The starting design was a 69-residue minibinder with four helices, modelled against the UPF0125 protein GXP23_05470 from Gammaproteobacteria.

Target sequence: MSDLSNYSSKDATTIHVEVIFALPDEQTVIEVELPGQATVDDAIRQSKIMEKYPEIDLEINKTGIFGKLTKRDTVLHPDDRVEIYRPLIADPKAIRKQRAKIRGKLKDY

Starting binder sequence: SLEEAAEEAQKALPEKAFREIALAMRAASNPAGALEVMLEALIKERVSKRRVRRVMRRGFRLFGLPPPN

In silico complex, binder last:
Amino acid sequence: MSDLSNYSSKDATTIHVEVIFALPDEQTVIEVELPGQATVDDAIRQSKIMEKYPEIDLEINKTGIFGKLTKRDTVLHPDDRVEIYRPLIADPKAIRKQRAKIRGKLKDY
Amino acid sequence: SLEEAAEEAQKALPEKAFREIALAMRAASNPAGALEVMLEALIKERVSKRRVRRVMRRGFRLFGLPPPN
């Protein structure tokens, strides 16, 4: 078997994407290489991000690409960023503080 | 909802600007935090004051929150 017949022709048949879990204090970006017809779900599995963050449950956590909510069976393009989102939890004290800050910025604008 | 607020940000911002802030919006700990991220991007992109106020009012409504005064 010659080393000329290896399958490392990835530039012709593979894509590179990123997978991230959207956290307020930590941004772990995992790069993955996938076949050209790979989906969001494929990227998440290949990244093994759920091993790092076992709290991820894809029946609860929504997913997207560059901030846009996207179904898990969506086919990826090169350089896509697959994002896993946390459920949003209301905090009345934090909301009141942030709303006041927004009011101030709107007045100044 | 956050999904609806992100759609409003996408409509109101150039695509490159939206992509730069989208993760921060999704990573926010509460709805007003996400709206603050959106507001800062709208101001940075020099979106008109009238449109910023309309988008922000709609954003608060999408979370069931009273808009700021």
């Amino acid at each position: 078997m010659s080393d000329l017949s290896n399958y490392s022709s990835k530039d012709a048949t593979t894509i590179h994407v990123e997978v991230i879990f959207a956290l307020p204090d930590e941004q772990t970006v995992i790069e993955v290489e996938l076949p050209g017809q790979a989906t969001v779900d494929d990227a998440i599995r290949q990244s093994k991000i759920m091993e790092k963050y076992p709290e991820i449950d894809l029946e609860i956590n929504k997913t997207g690409i560059f901030g846009k909510l996207t179904k898990r069976d969506t086919v990826l393009h090169p350089d896509d960023r697959v994002e896993i989102y946390r459920p949003l939890i209301a905090d009345p004290k934090a909301i009141r503080k942030q709303r006041a800050k927004i009011r101030g910025k709107l007045k100044d604008y | 909802s956050l999904e609806e607020a992100a759609e409003e940000a996408q409509k109101a911002l150039p695509e490159k600007a939206f992509r730069e802030i989208a993760l921060a919006m999704r990573a926010a700990s509460n709805p007003a935090g996400a709206l603050e991220v959106m507001l800062e991007a709208l101001i940075k992109e020099r979106v008109s004051k009238r449109r910023v106020r309309r988008v922000m009012r709609r954003g608060f409504r999408l979370f069931g929150l009273p808009p700021p005064n």

The binder sat across two parts of the target. Its second helix lay against a patch of strands and loops that included the target's F66, G67, R81 and Y85. Its third and fourth helices and its tail held the target's C-terminal helical stretch, from I95 to Y109. Every structure and outcome here was computed by a prediction model, and none was measured in an assay.

Mutations are named by binder position, and each variant was compared with the parent sequence, the best design up to that point.

## Variant 1: R19F

The binder's R19, in helix 2, rested against the target's F66 and made a backbone hydrogen bond to the target's R81. R19F brought a large loss in predicted affinity.

The model could not place the variant reliably, so there were no new contacts to read. An aromatic ring might seem a natural partner for F66, but the site may suit arginine's flexible chain and charged tip better.

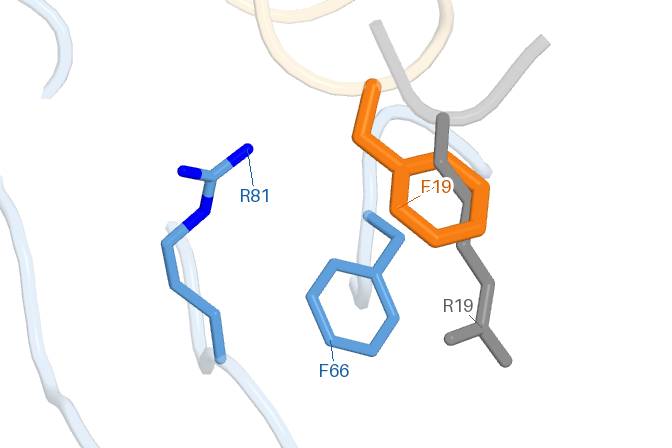
R19F beside the target's F66 and R81, with the old side chain in gray, the new one in orange and target residues in blue. Each close-up shows one of several predicted models, with close polar atoms joined by dashes; the discussion ignores those that don't recur across predictions.

## Variant 2: L39K

L39, in the binder's helix 3, nestled among the target's I102, K105 and L106. Predicted binding after L39K was far worse than that of the parent sequence.

Again, no trustworthy complex emerged. Lysine probably put a charge where the target's I102 and L106 needed a hydrophobic partner, and it may also have repelled K105.

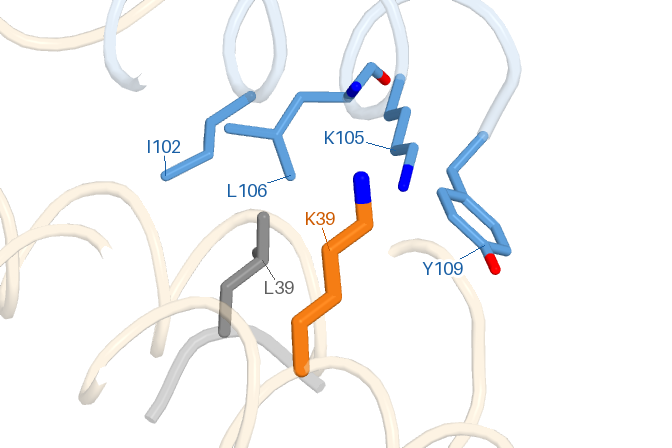
L39K with the target's I102, K105, L106 and Y109.

## Variant 3: G33A

G33, also in helix 3, only grazed the target's Q98. The G33A variant's affinity was estimated to be higher than that of the parent sequence, and the mutation was carried forward.

The new methyl group leaned on Q98, and the binder's P68 picked up a contact with the target's I102. Alanine may have filled a small gap, and it generally steadies a helix better than glycine does.

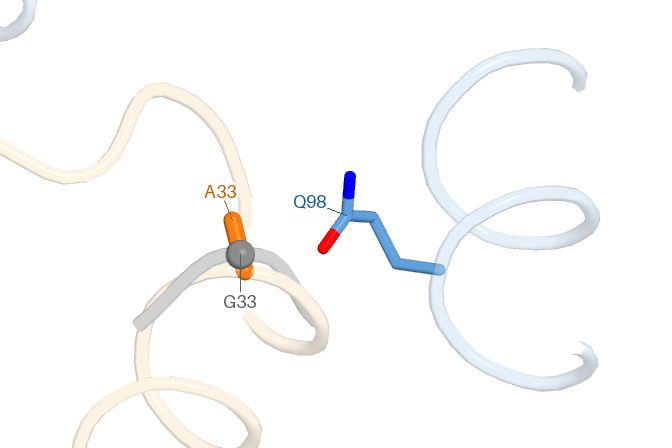
G33A next to the target's Q98.

## Variant 4: E40D+A41G

In helix 3, E40 formed a salt bridge with the target's K105, while A41 had no lasting contact with the target. With E40D+A41G, the binder was predicted to bind better, and both mutations joined the parent sequence.

The shorter D40 kept the salt bridge, and G41 stayed clear of the target. Elsewhere, the binder's E20 gained a salt bridge to the target's R81, and the backbone hydrogen bond between R19 and R81 reappeared. The binder's E3 and P31 lost contact with the target's K62 and I95, respectively. A small shift in the pose may have helped, but neither mutation can be credited alone.

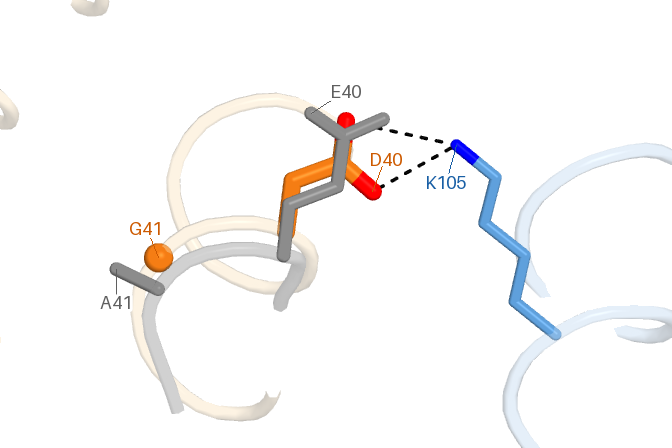
E40D+A41G with the target's K105.

## Variant 5: S29I

S29 sat in the loop between the binder's helices 2 and 3, lightly brushing the target's R86, L88 and I89. When it was changed to isoleucine, predicted affinity fell sharply.

I29 made only faint contact with R86 and L88. A few contacts appeared elsewhere, but the binder's A33 and F63 came away from the target's Q98 and L88. This turn may favor a small polar residue over a branched hydrophobic one.

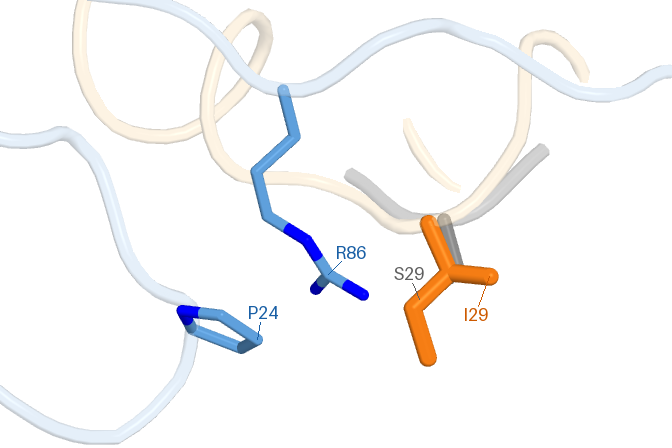
S29I near the target's P24 and R86.

## Variant 6: F18Y+S29A

In the parent sequence, F18 of helix 2 lay against the target's K68, and S29 skimmed the target's R86, L88 and I89. Once F18Y+S29A was introduced, the design became a weaker binder in the prediction.

Y18 no longer rested on K68 and only just reached the target's F66 and G67, while A29 kept serine's light contacts. Either adding a hydroxyl at 18 or removing one at 29 could have been responsible.

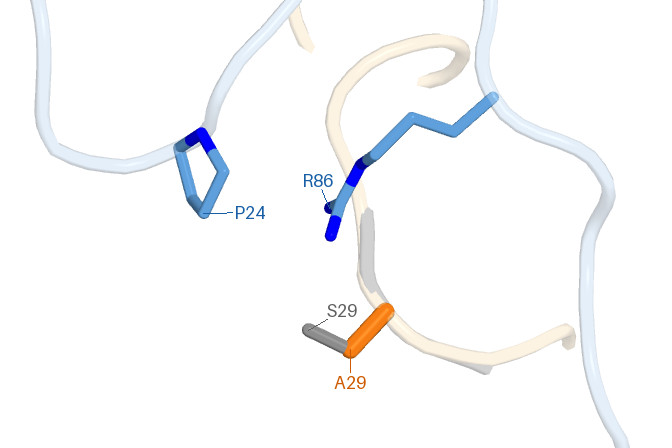
S29A near the target's P24 and R86.

## Variant 7: I43Y

The binder's I43, in helix 3, lay against Y109, the target's last residue. I43Y led to a loss in predicted affinity.

Y43 still met Y109, but contacts shifted across the interface. Some were gained, while the binder's L2, L23 and A33 lost their hold on the target's L88, I20 and Q98, respectively. The larger ring may have nudged the binder into a poorer fit.

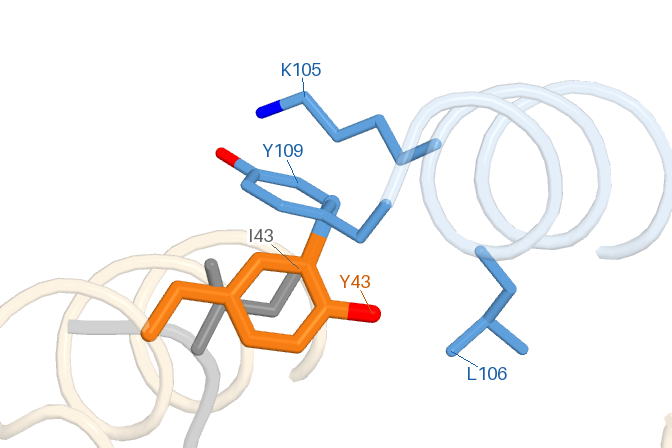
I43Y with the target's K105, L106 and Y109.

## Variant 8: R26L

From helix 2, R26 hydrogen-bonded to the backbone of the target's G67 and lay along the target's Y85. Modelled binding after R26L was much worse than that of the parent sequence.

The prediction settled on no reliable arrangement. Leucine is shorter than arginine and its side chain cannot donate a hydrogen bond, so the mutation probably removed an anchor to the target's loop.

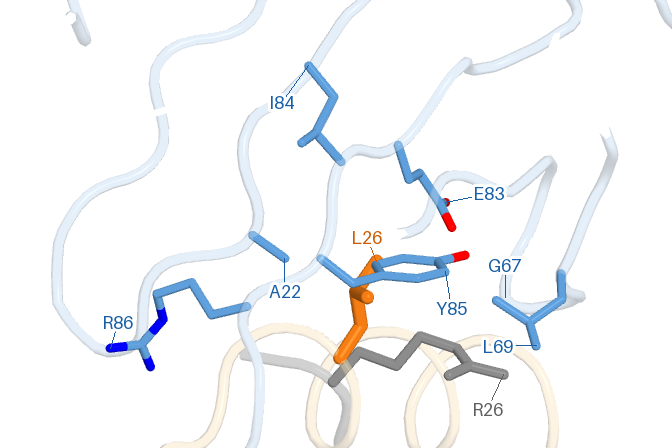
R26L, laid onto the earlier design's pose, among the target's A22, G67, L69, E83, I84, Y85 and R86.

## Variant 9: A33G

A33 rested on the target's Q98, and this mutation restored the original glycine. The A33G variant's affinity was estimated to be close to that of the parent sequence, which kept its alanine.

G33 again made only slight contact with Q98, and several contacts were traded elsewhere. Alanine had helped before E40D+A41G was present, so its benefit seems to depend on the surrounding sequence. The contacts did not show why.

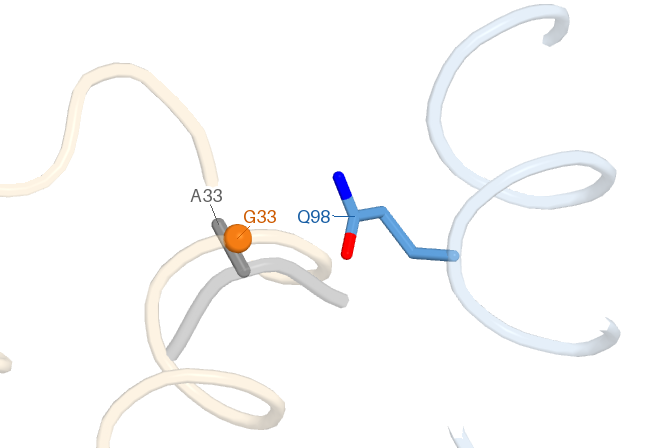
A33G next to the target's Q98.

## Variant 10: L2A+R19Q

L2, in the binder's helix 1, touched the target's L88, while R19 met the target's F66 and R81. With L2A+R19Q, the binder ended up binding worse in the prediction.

A2 no longer reached the target, whereas Q19 kept both the F66 contact and the backbone hydrogen bond to R81. The lost hydrophobic contact is a plausible cause, though removing arginine's charge may also have mattered.

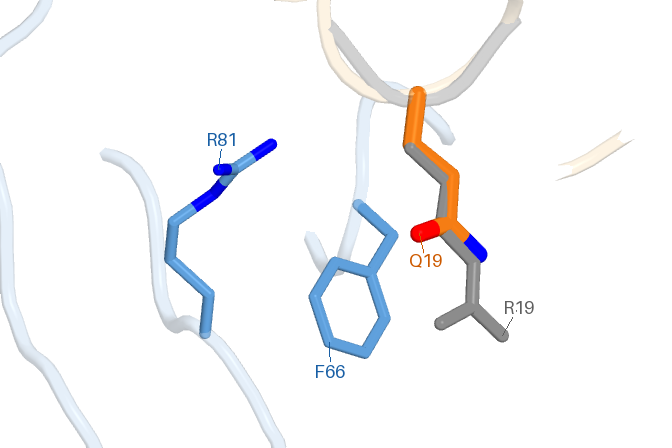
R19Q beside the target's F66 and R81.

## Variant 11: N30F

N30, in the loop leading into helix 3, sat against the target's I95. With N30F, the binder's predicted affinity dropped steeply.

F30 left I95 and merely brushed the target's L88 and I89. The binder's L2 and L23 also lost contacts, and its E36 lost a hydrogen bond to the target's Q98. Asparagine often helps cap the start of a helix, so the ring may have disturbed the shape of this junction.

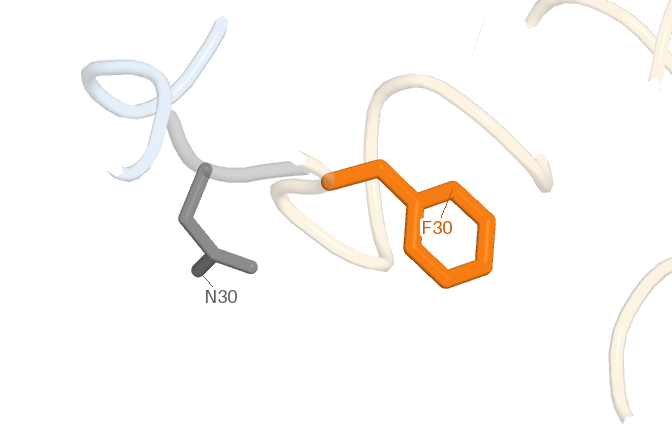
N30F, with the old binder laid onto the new pose and no target residue close enough to be drawn.

## Variant 12: R19G+E20D

These neighbors in helix 2 both engaged the target's R81, R19 through a backbone hydrogen bond and E20 through a salt bridge. R19 also touched the target's F66. R19G+E20D made the design a weaker predicted binder.

Both links to R81 survived, but G19 had no side chain to offer F66, and several more distant contacts shifted. Both new residues also favor helices less than the old ones. All three variants that replaced R19 fared worse, which suggests that arginine suits the site, although only R19F tested it alone.

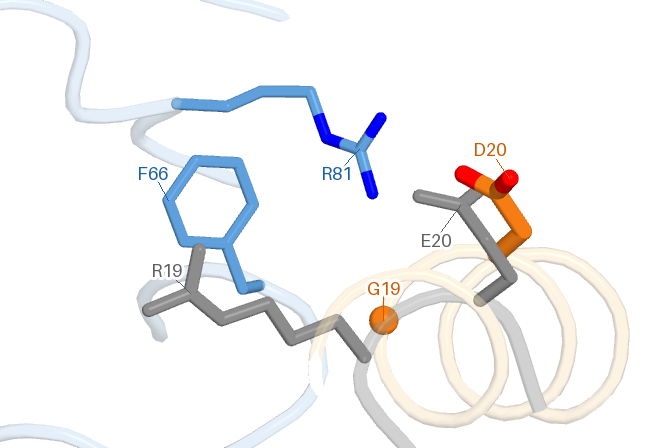
R19G+E20D with the target's F66 and R81.

## Variant 13: S29Y+N30W

In the binder's loop, S29 lightly touched the target's R86, L88 and I89, and N30 met the target's I95. S29Y+N30W produced a large loss in predicted affinity.

The model gave no dependable complex. Together with S29I and N30F, this suggests that the loop tolerates bulky side chains poorly, despite the hydrophobic target residues nearby.

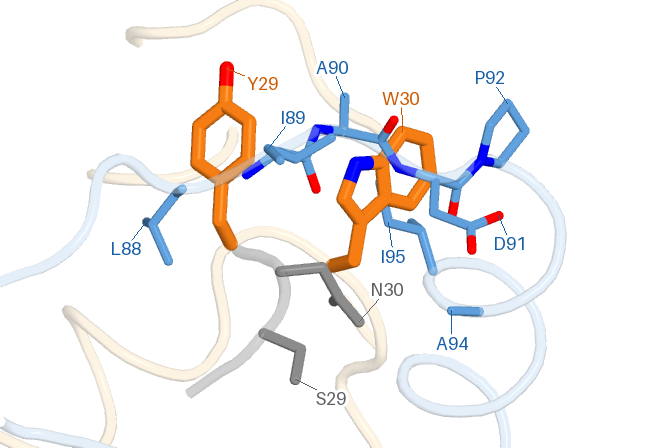
S29Y+N30W, laid onto the earlier design's pose, near the target's L88, I89, A90, D91, P92, A94 and I95.

## Variant 14: A6V

A6, in helix 1, made no consistent contact with the target. Predicted binding after A6V was better than that of the parent sequence, and the variant became the new parent.

V6 only grazed the target's G67 and K68. However, the binder's R26 gained contacts with the target's G67 and L69, and its E36 settled against the target's K105. The slightly larger side chain may have helped seat the binder against the G67 loop, an effect that would be mostly indirect.

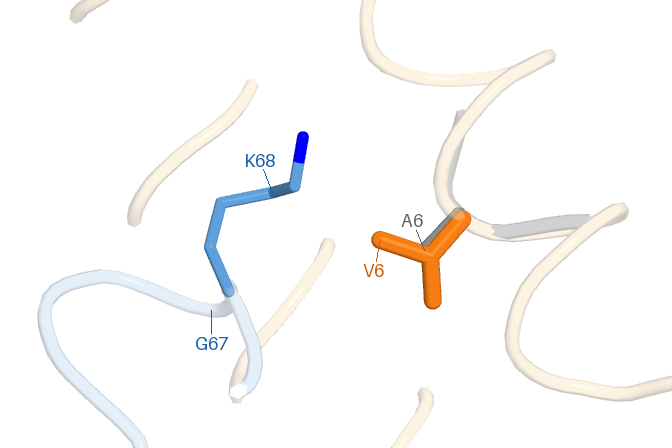
A6V near the target's G67 and K68.

## Variant 15: D40M+P68I

D40 formed a salt bridge with the target's K105, and P68, in the binder's tail, lay against the target's I102 and R103. The D40M+P68I variant's affinity was estimated to be about that of the parent sequence, so neither mutation was kept.

M40 replaced the salt bridge with nonpolar contact along K105, and I68 added the target's R99 to proline's partners. A backbone hydrogen bond between the binder's S29 and the target's I89 was lost. Both positions may be tolerant, or a gain at one may have offset a loss at the other.

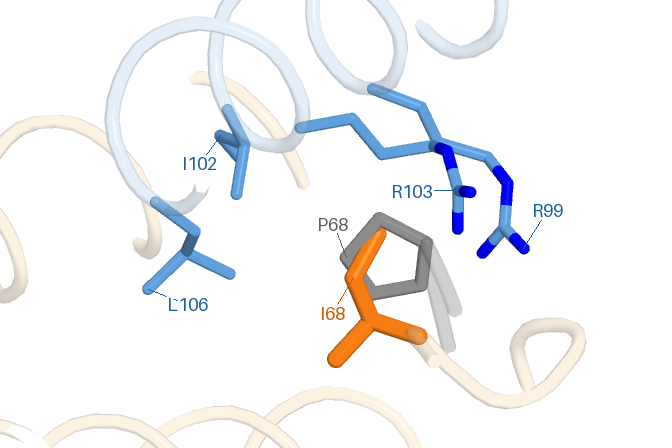
P68I with the target's R99, I102, R103 and L106.

## Variant 16: I21V

I21, in helix 2, had no regular partner on the target. With I21V, the binder was predicted to bind about as well as before, and the parent sequence stayed unchanged.

V21 did not engage the target either. Trimming one carbon from a side chain outside the interface probably left the binding surface much as it was.

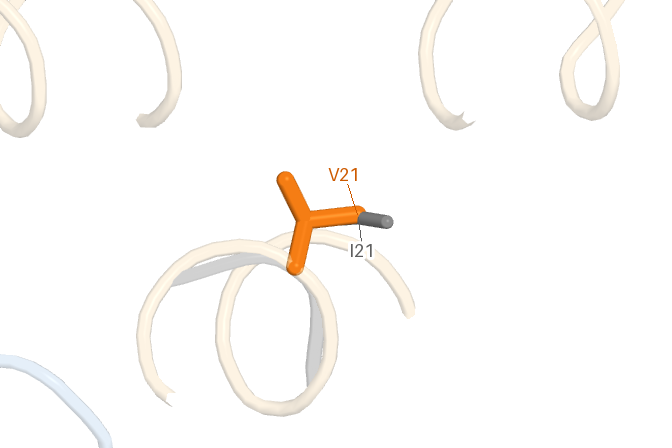
I21V, with no target residue close enough to be drawn.

## Variant 17: E36H

E36, in helix 3, hydrogen-bonded to the target's Q98, lay against its K101, I102 and K105, and formed a salt bridge with K105. With E36H, predicted affinity held steady, and the mutation was not adopted.

H36 kept the same neighbors and the hydrogen bond to Q98, and it swapped the salt bridge for a hydrogen bond to K105. The binder's I43 and P66 gained contacts with the target's K105 and R99. Fit and hydrogen bonding may matter more here than negative charge.

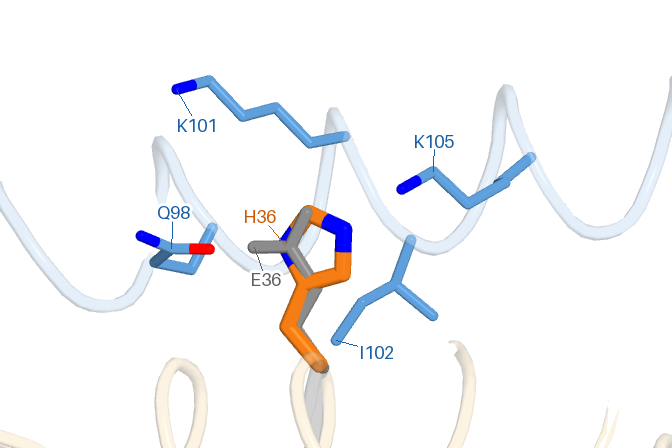
E36H with the target's Q98, K101, I102 and K105.

## The final design

The best design was variant 14, carrying A6V+G33A+E40D+A41G. It was predicted to bind far better than the starting design, and its interface was modelled with confidence.

Final binder sequence: SLEEAVEEAQKALPEKAFREIALAMRAASNPAAALEVMLDGLIKERVSKRRVRRVMRRGFRLFGLPPPN

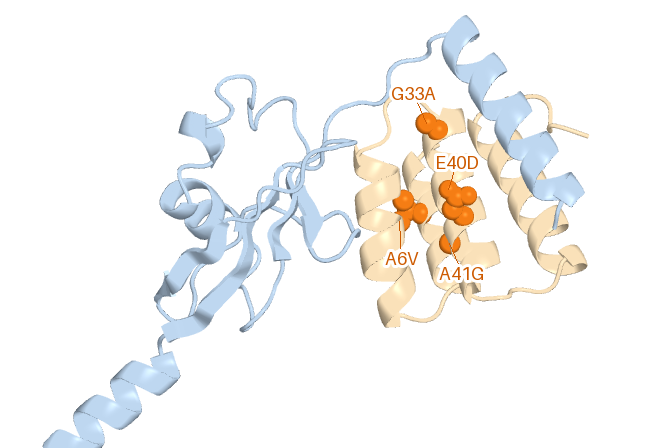
The whole final complex, with the target in pale blue, the binder in pale orange and side chains that differ from the start as orange spheres.

## What this target wants

On the target's strand and loop patch, the predictions favor arginine at binder positions 19 and 26, the first against the target's F66 and the second reaching its G67 backbone and Y85. They also favor valine over alanine at binder position 6. The binder's L2, F18 and E20 look worth keeping, although each was changed only as part of a pair.

Along the target's C-terminal helix, the predictions favor a hydrophobic residue at binder position 39, facing the target's I102 and L106, and isoleucine over tyrosine at 43. The binder's V52, M56, F60, F63 and L65 extended this nonpolar surface but were never varied. Positions 36 and 40, beside the target's K105, were acidic in the final design, yet comparable variants lacked one charge or the other. Alanine at 33 did at least as well as glycine.

Between the two patches, the predictions favor the small, polar S29 and N30 in the binder's loop. The changes they most strongly disfavor are bulk in that loop, a positive charge at 39, and a hydrophobic replacement for the arginine at 19 or 26.